# Nanobody replacements against the FAD assembly factor SdhE

The target was the FAD assembly factor SdhE from Hyphomicrobiales.

Target sequence: MNSQDVRLKRAYYRACHRGTKEMDWMLGRFAGAALETMNHDDLTTFEELIALPEPLIDAMLKGAAHADGSMADMIARIRRHHGMDTPTA

Starting nanobody, numbered sequentially along the chain: DVQLVESGGGLVQPGGSLRLSCAASESSLSANHIAWYRQGPGEQRELVAVITLGGSKFYADSVKGRFTISRDNAKNMVYLLMSNLRPEDTAVYYCNRIDGRPWGQGTQVTVSS

Every structure and binding outcome here is a computed prediction, with no experimental measurement behind it.

## Trial 1: F58W + Y59R

The models suggested that F58W + Y59R may render the binder less potent than the starting design. In CDR2, F58 had rested on a hydrophobic patch formed by target L52, L56, M60, A67 and M71, while Y59 hydrogen-bonded to target H66, backbone to backbone. The variant could not be placed reliably, perhaps because tryptophan was too bulky.

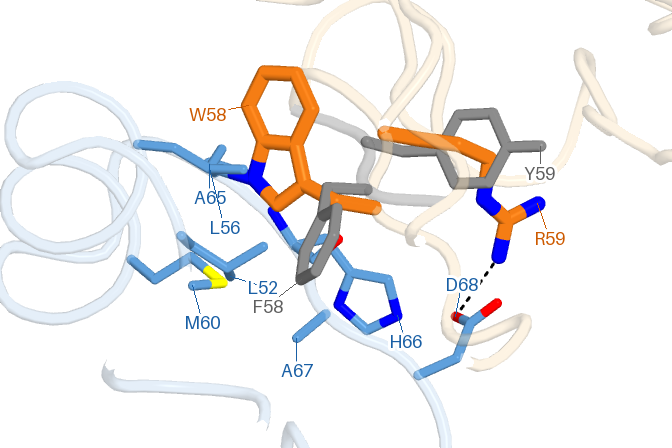
F58W + Y59R near target L56, M60 and H66, with old side chains gray, new ones orange and target residues blue. The close-ups each come from a single predicted structure, whose polar contacts are dashed; some don't hold up in repeat predictions, and the text doesn't count them.

## Trial 2: H33A + F58H

In this binder, H33A + F58H was predicted to reduce binding. H33 in CDR1 had made no lasting contact, and the variant's position on the target was uncertain. The more polar histidine at 58 may have suited the hydrophobic patch poorly.

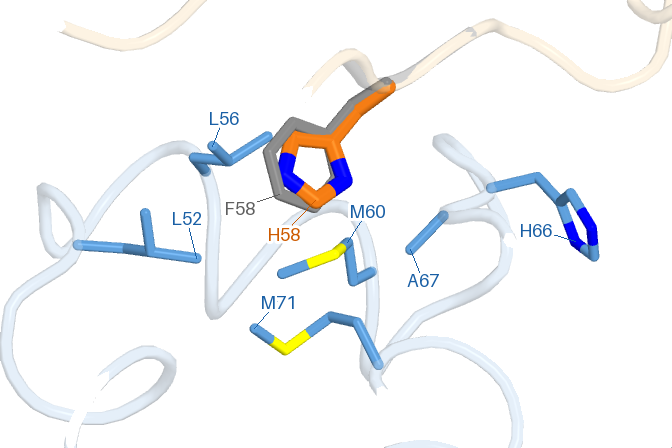
F58H laid onto the earlier design's pose, near target L52, L56, M60 and M71.

## Trial 3: Y59F + D99R

The Y59F + D99R variant's predicted affinity probably sank below that of the starting design. No dependable binding arrangement emerged, and the old contacts did not explain why: phenylalanine could offer target H66 the same backbone bond, and D99 in CDR3 had no steady partner.

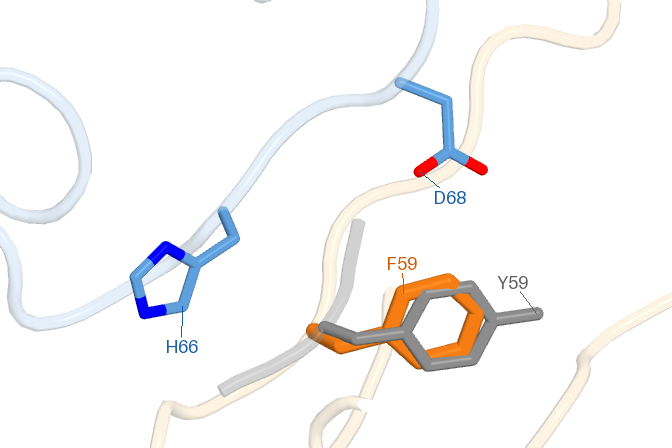
Y59F near target H66 and D68.

## Trial 4: F58N + Y59E

F58N + Y59E was expected to render the binder less potent. Both aromatic rings gave way to polar groups, and the modelled binding position was again unreliable. Asparagine presumably covered the target's hydrophobic patch poorly. The starting design remained the best so far.

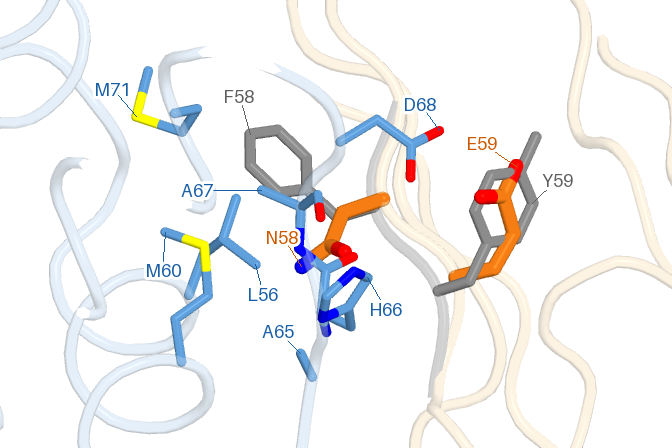
F58N + Y59E laid onto the earlier design's pose, near target L56, M60 and H66.

## Trial 5: L29I + F58I

L29I + F58I boosted predicted binding greatly, and both replacements were carried forward. I58 stayed against target L56, M60 and A67 but no longer reached L52 or M71. Binder H33 and S56, respectively, took up those residues, and binder K57 gained a backbone hydrogen bond with target D68.

The smaller, branched side chain may have let CDR2 settle closer. Position 29 in CDR1 made no steady contact in either form, although an indirect contribution could not be excluded.

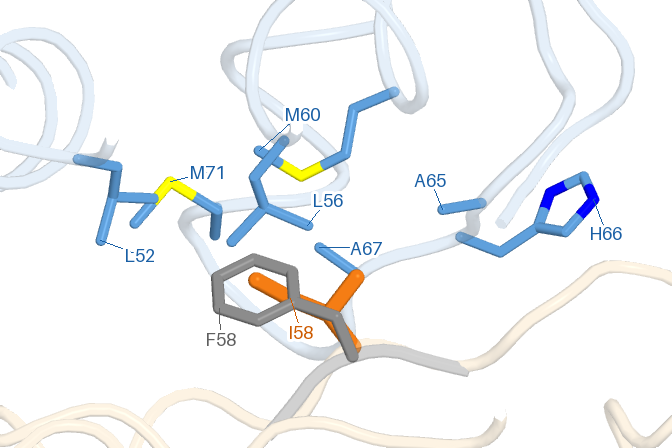
F58I near target L56, M60 and A67.

## Trial 6: V50P + I58K

The V50P + I58K variant's computed affinity probably fell far below the best design so far. Binder V50 and I58 had both leaned on target L56, and the variant had no trustworthy placement. Proline could have distorted the binder's strand, while lysine would have brought a charge to the hydrophobic patch.

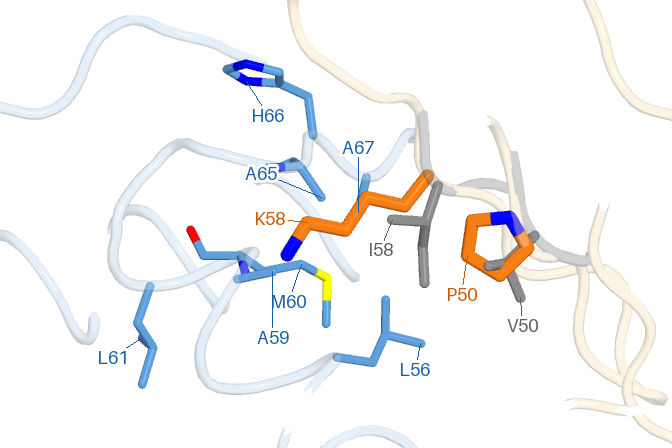
V50P + I58K laid onto the earlier design's pose, near target L56, M60 and A67.

## Trial 7: H33F + S56N

By prediction, H33F + S56N may make the binder more potent, and this variant became the best design so far. Where H33 had met only target L52, F33 lay across E48, A51 and L52. N56 kept serine's contact with target M71 and added hydrogen bonds to E48, S70 and the M71 backbone.

The backbones of binder L53 and G54 also began bonding to target E48, and framework L47 took over from V50 against target L56. A nonpolar ring and a longer polar side chain both plausibly helped, but their effects were not separated.

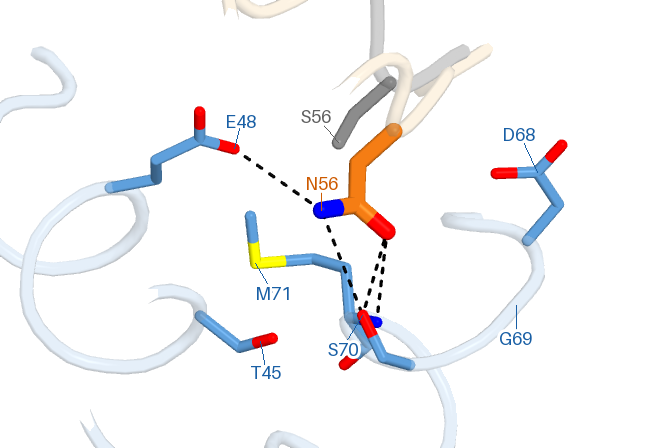
S56N near target E48, S70 and M71.

## Trial 8: F33E + G55P

F33E + G55P sharply reduced modelled binding. E33 only grazed target L52, and position 55 remained at the fringe of target D68. Binder T52, L53 and G54 all lost their hydrogen bonds to target E48. The new carboxylate may have repelled E48, or proline may have bent the CDR2 turn away from it.

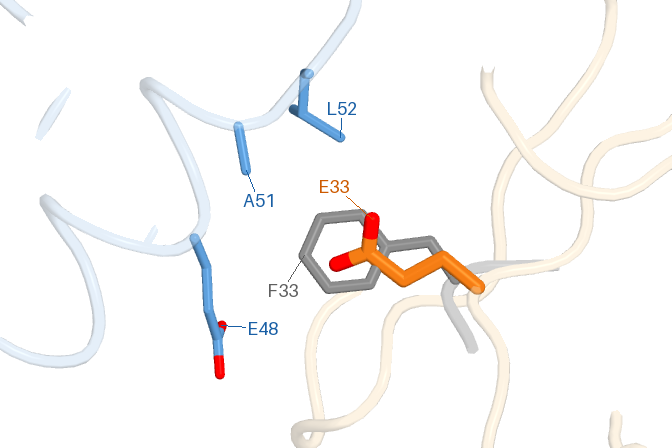
F33E near target E48, A51 and L52.

## Trial 9: F33L + I98Q

The F33L + I98Q variant's expected affinity probably dropped below the best design so far. L33 merely brushed target L52, P53 and L56, while Q98 in CDR3 gave up most of isoleucine's contact with target P53. Binder V50 regained target L56, but N56 lost its bonds to target S70 and M71. Hydrophobicity alone seemed insufficient to replace the ring at 33.

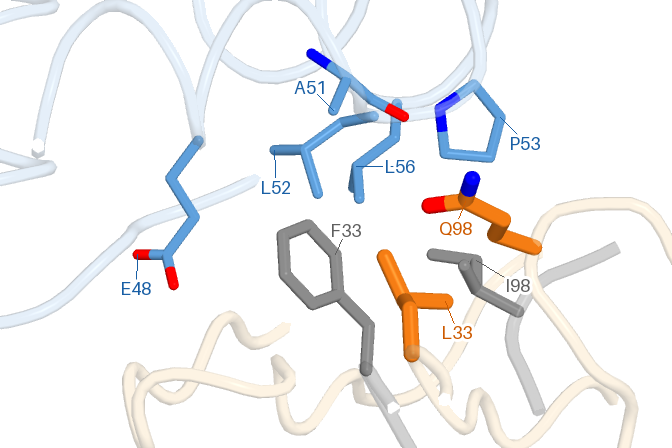
F33L + I98Q near target E48, L52 and P53.

## Trial 10: F33G + N56Q

F33G + N56Q was predicted to leave the binder far less potent. G33 had no side chain to cover the target helix. Q56 still bonded to target E48 and touched M71, but lost the bonds to S70 and the M71 backbone. Binder L53 and K57 also lost their backbone bonds to the target, suggesting a wider loosening of CDR2.

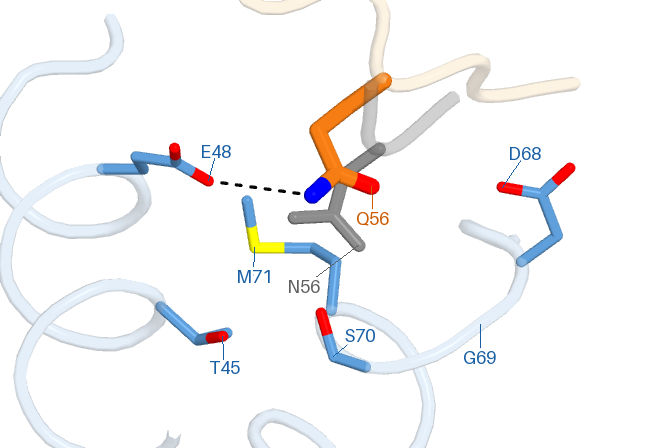
N56Q near target E48, S70 and M71.

## Trial 11: N56G + I98L

In the models, N56G + I98L reduced binding. Glycine gave up all of asparagine's hydrogen bonds and only skimmed target D68, and binder L53 lost its bond to target E48. L98 still rested on target P53, which made position 56 the likelier cause.

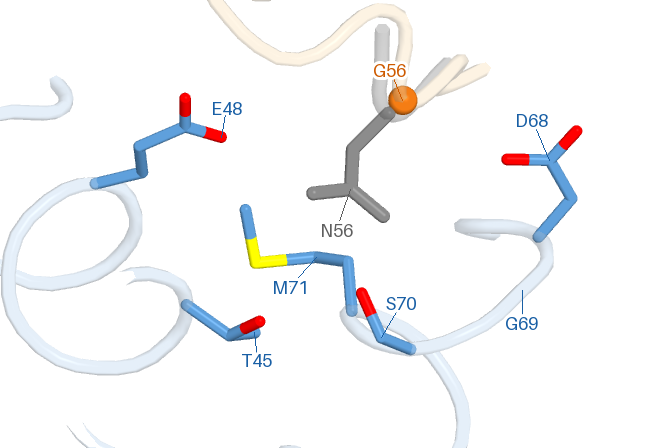
N56G near target E48, D68, S70 and M71.

## Trial 12: T52K + Y59H

The T52K + Y59H variant's predicted affinity probably sank below the best design so far. K52 exchanged threonine's hydrogen bond to target E48 for a salt bridge, and H59 kept the backbone bond with target H66. However, binder F33 lost target E48 and A51, and binder L53 lost its bond to E48. The long lysine may have disturbed its neighbours more than the charge pairing repaid.

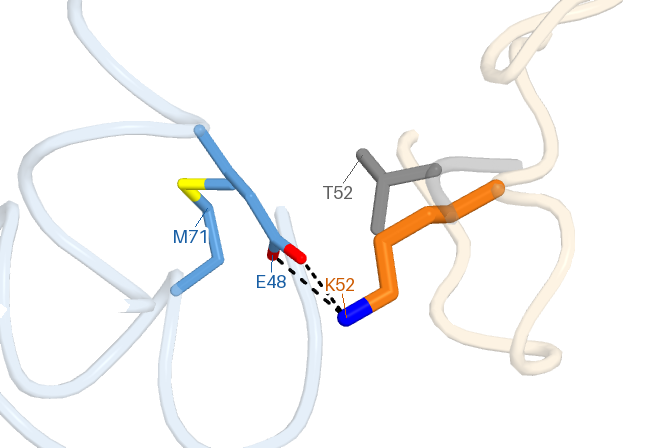
T52K near target E48 and M71.

## Trial 13: F33Y + T52S

The predictions indicated that F33Y + T52S may render the binder much less potent. Y33 gained a hydrogen bond to the backbone of target E48 but left A51, and S52 made no lasting contact. The bonds from binder L53 and G54 to E48 disappeared, as did that from N56 to target M71. Both replacements were chemically modest, suggesting that the site around E48 demanded precise geometry.

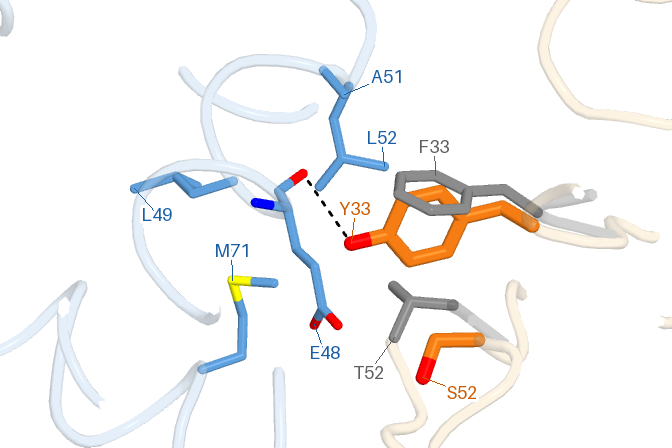
F33Y + T52S near target E48, A51 and L52.

## Trial 14: N32Y + G54S

N32Y + G54S boosted predicted binding, and the variant became the best design so far. S54 kept glycine's backbone hydrogen bond to target E48 and added one from its hydroxyl, a natural partner for a carboxylate. That was the visible gain, though an indirect role remained possible for position 32 in CDR1, which had no steady target contact before or after.

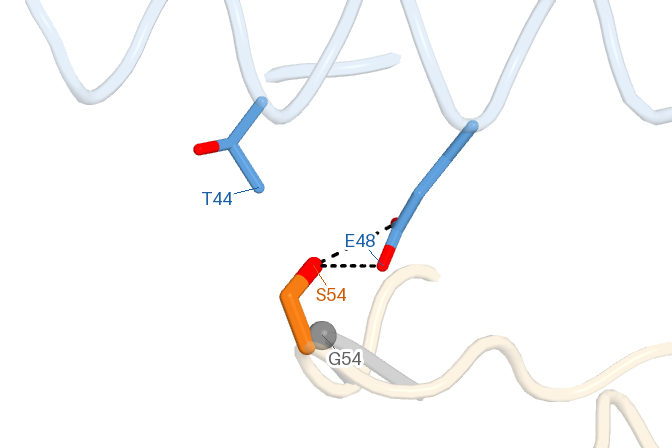
G54S near target T44 and E48.

## Trial 15: L53I + I98L

The L53I + I98L variant's computed affinity probably stayed level with the best design so far, and neither replacement was kept. I53 lost the backbone bond and made only slight contact with target E48, while L98 held on to target P53. The lost bond may have been dispensable while neighbouring residues still held E48.

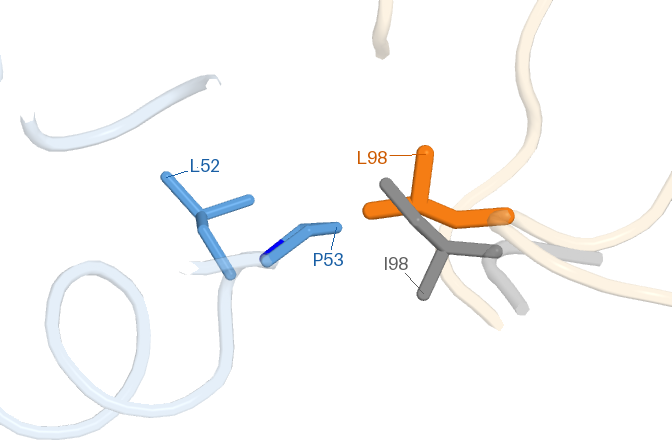
I98L near target L52 and P53.

## Trial 16: T52Y + L53R

T52Y + L53R was expected to make the binder far less potent. Both original residues had hydrogen-bonded to target E48, and the variant could not be positioned with any certainty. Although arginine could in principle pair with glutamate, such large side chains may have overcrowded the loop.

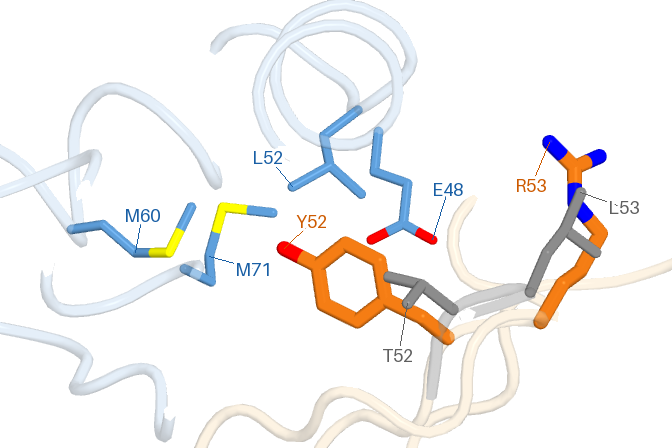
T52Y + L53R near target E48, L52 and M71.

## Trial 17: I58F + Y59I

In this binder, I58F + Y59I strongly reduced predicted binding. F58 covered target L52, L56, M60 and A67, as I58 did by this stage, and also reached M71. I59 kept the backbone bond with target H66. Yet binder N56 lost its bond to the M71 backbone, and framework D61 lost its backbone bond with target A64. The larger ring may have propped the surfaces apart, consistent with trial 5, but I59 could have contributed.

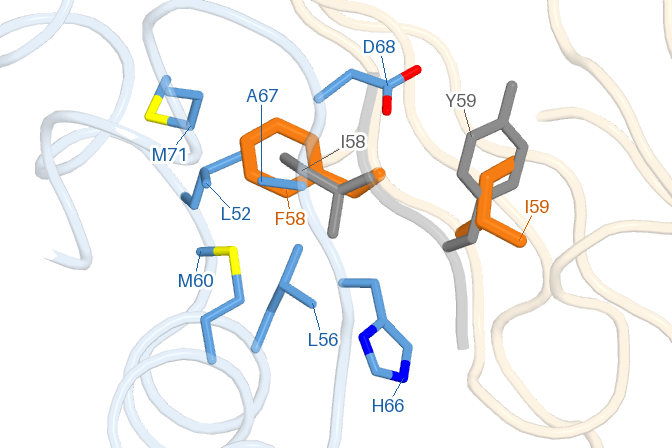
I58F + Y59I near target L56, M60, H66 and M71.

## Trial 18: F33S + N56Q

The F33S + N56Q variant's modelled affinity probably fell far below the best design so far. S33 made no lasting contact, and binder I58 lost target L52. Q56 bonded to target S70 and touched M71 but missed E48 and the M71 backbone. As in trial 10, the ring was gone and the longer amide reproduced only part of asparagine's bonding.

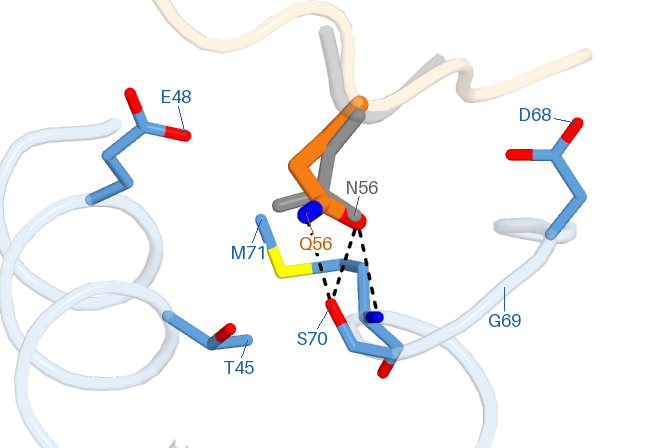
N56Q near target E48, S70 and M71.

## Trial 19: L53T + Y59H

By prediction, L53T + Y59H may leave the binder equally potent, and it was not carried forward. T53 bonded to target E48 through its side chain in place of leucine's backbone bond. H59 preserved the backbone pairing with target H66, and binder D61 gained contact with target A64. This tolerance of histidine pointed to T52K as the likelier problem in trial 12.

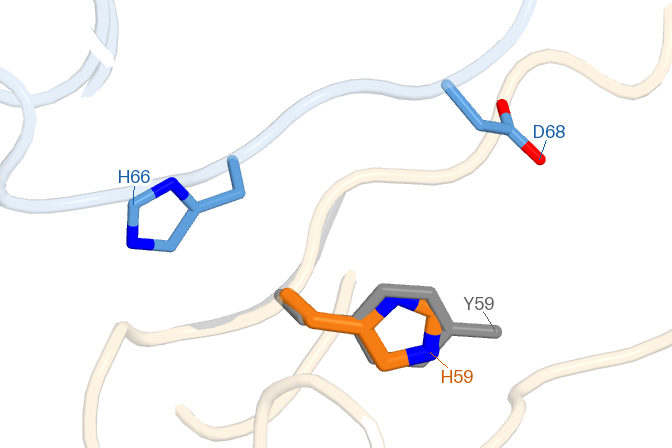
Y59H near target H66 and D68.

## The final design

The best design overall came from trial 14 and carried L29I + N32Y + H33F + G54S + S56N + F58I. It was predicted to bind far better than the starting nanobody, with a confidently modelled interface.

Final sequence: DVQLVESGGGLVQPGGSLRLSCAASESSISAYFIAWYRQGPGEQRELVAVITLSGNKIYADSVKGRFTISRDNAKNMVYLLMSNLRPEDTAVYYCNRIDGRPWGQGTQVTVSS

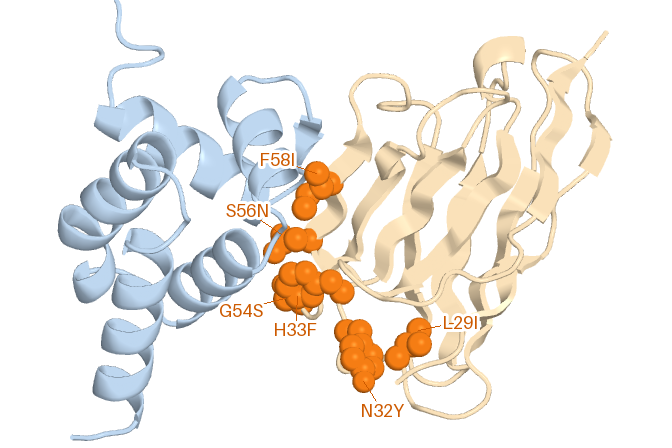
The final complex, with the target pale blue, the binder pale orange and side chains that differ from the start as orange spheres.

## What the predictions favor against SdhE

The predictions favored compact hydrogen-bonding residues around target E48: binder T52, S54 and N56, the last also reaching target S70 and M71. Binder position 53 tolerated leucine, isoleucine or threonine.

The preferred nonpolar contacts were binder F33 over target E48, A51 and L52, and binder I58 on target L52, L56, M60 and A67. Binder L47 supported these at target L56, and isoleucine or leucine at binder position 98 suited target P53. Binder K57, Y59 and D61 paired backbone to backbone with target D68, H66 and A64, so that stretch appeared to depend on alignment.

Because replacements came in pairs, individual preferences remain inferences. The predictions argued against exchanging the binder's F33 or N56, putting aromatic or polar side chains at 58, replacing T52 with either serine or a large residue, and introducing proline at 50 or 55. A new salt bridge or wider hydrophobic contact was not favored when the surrounding hydrogen bonds were lost with it.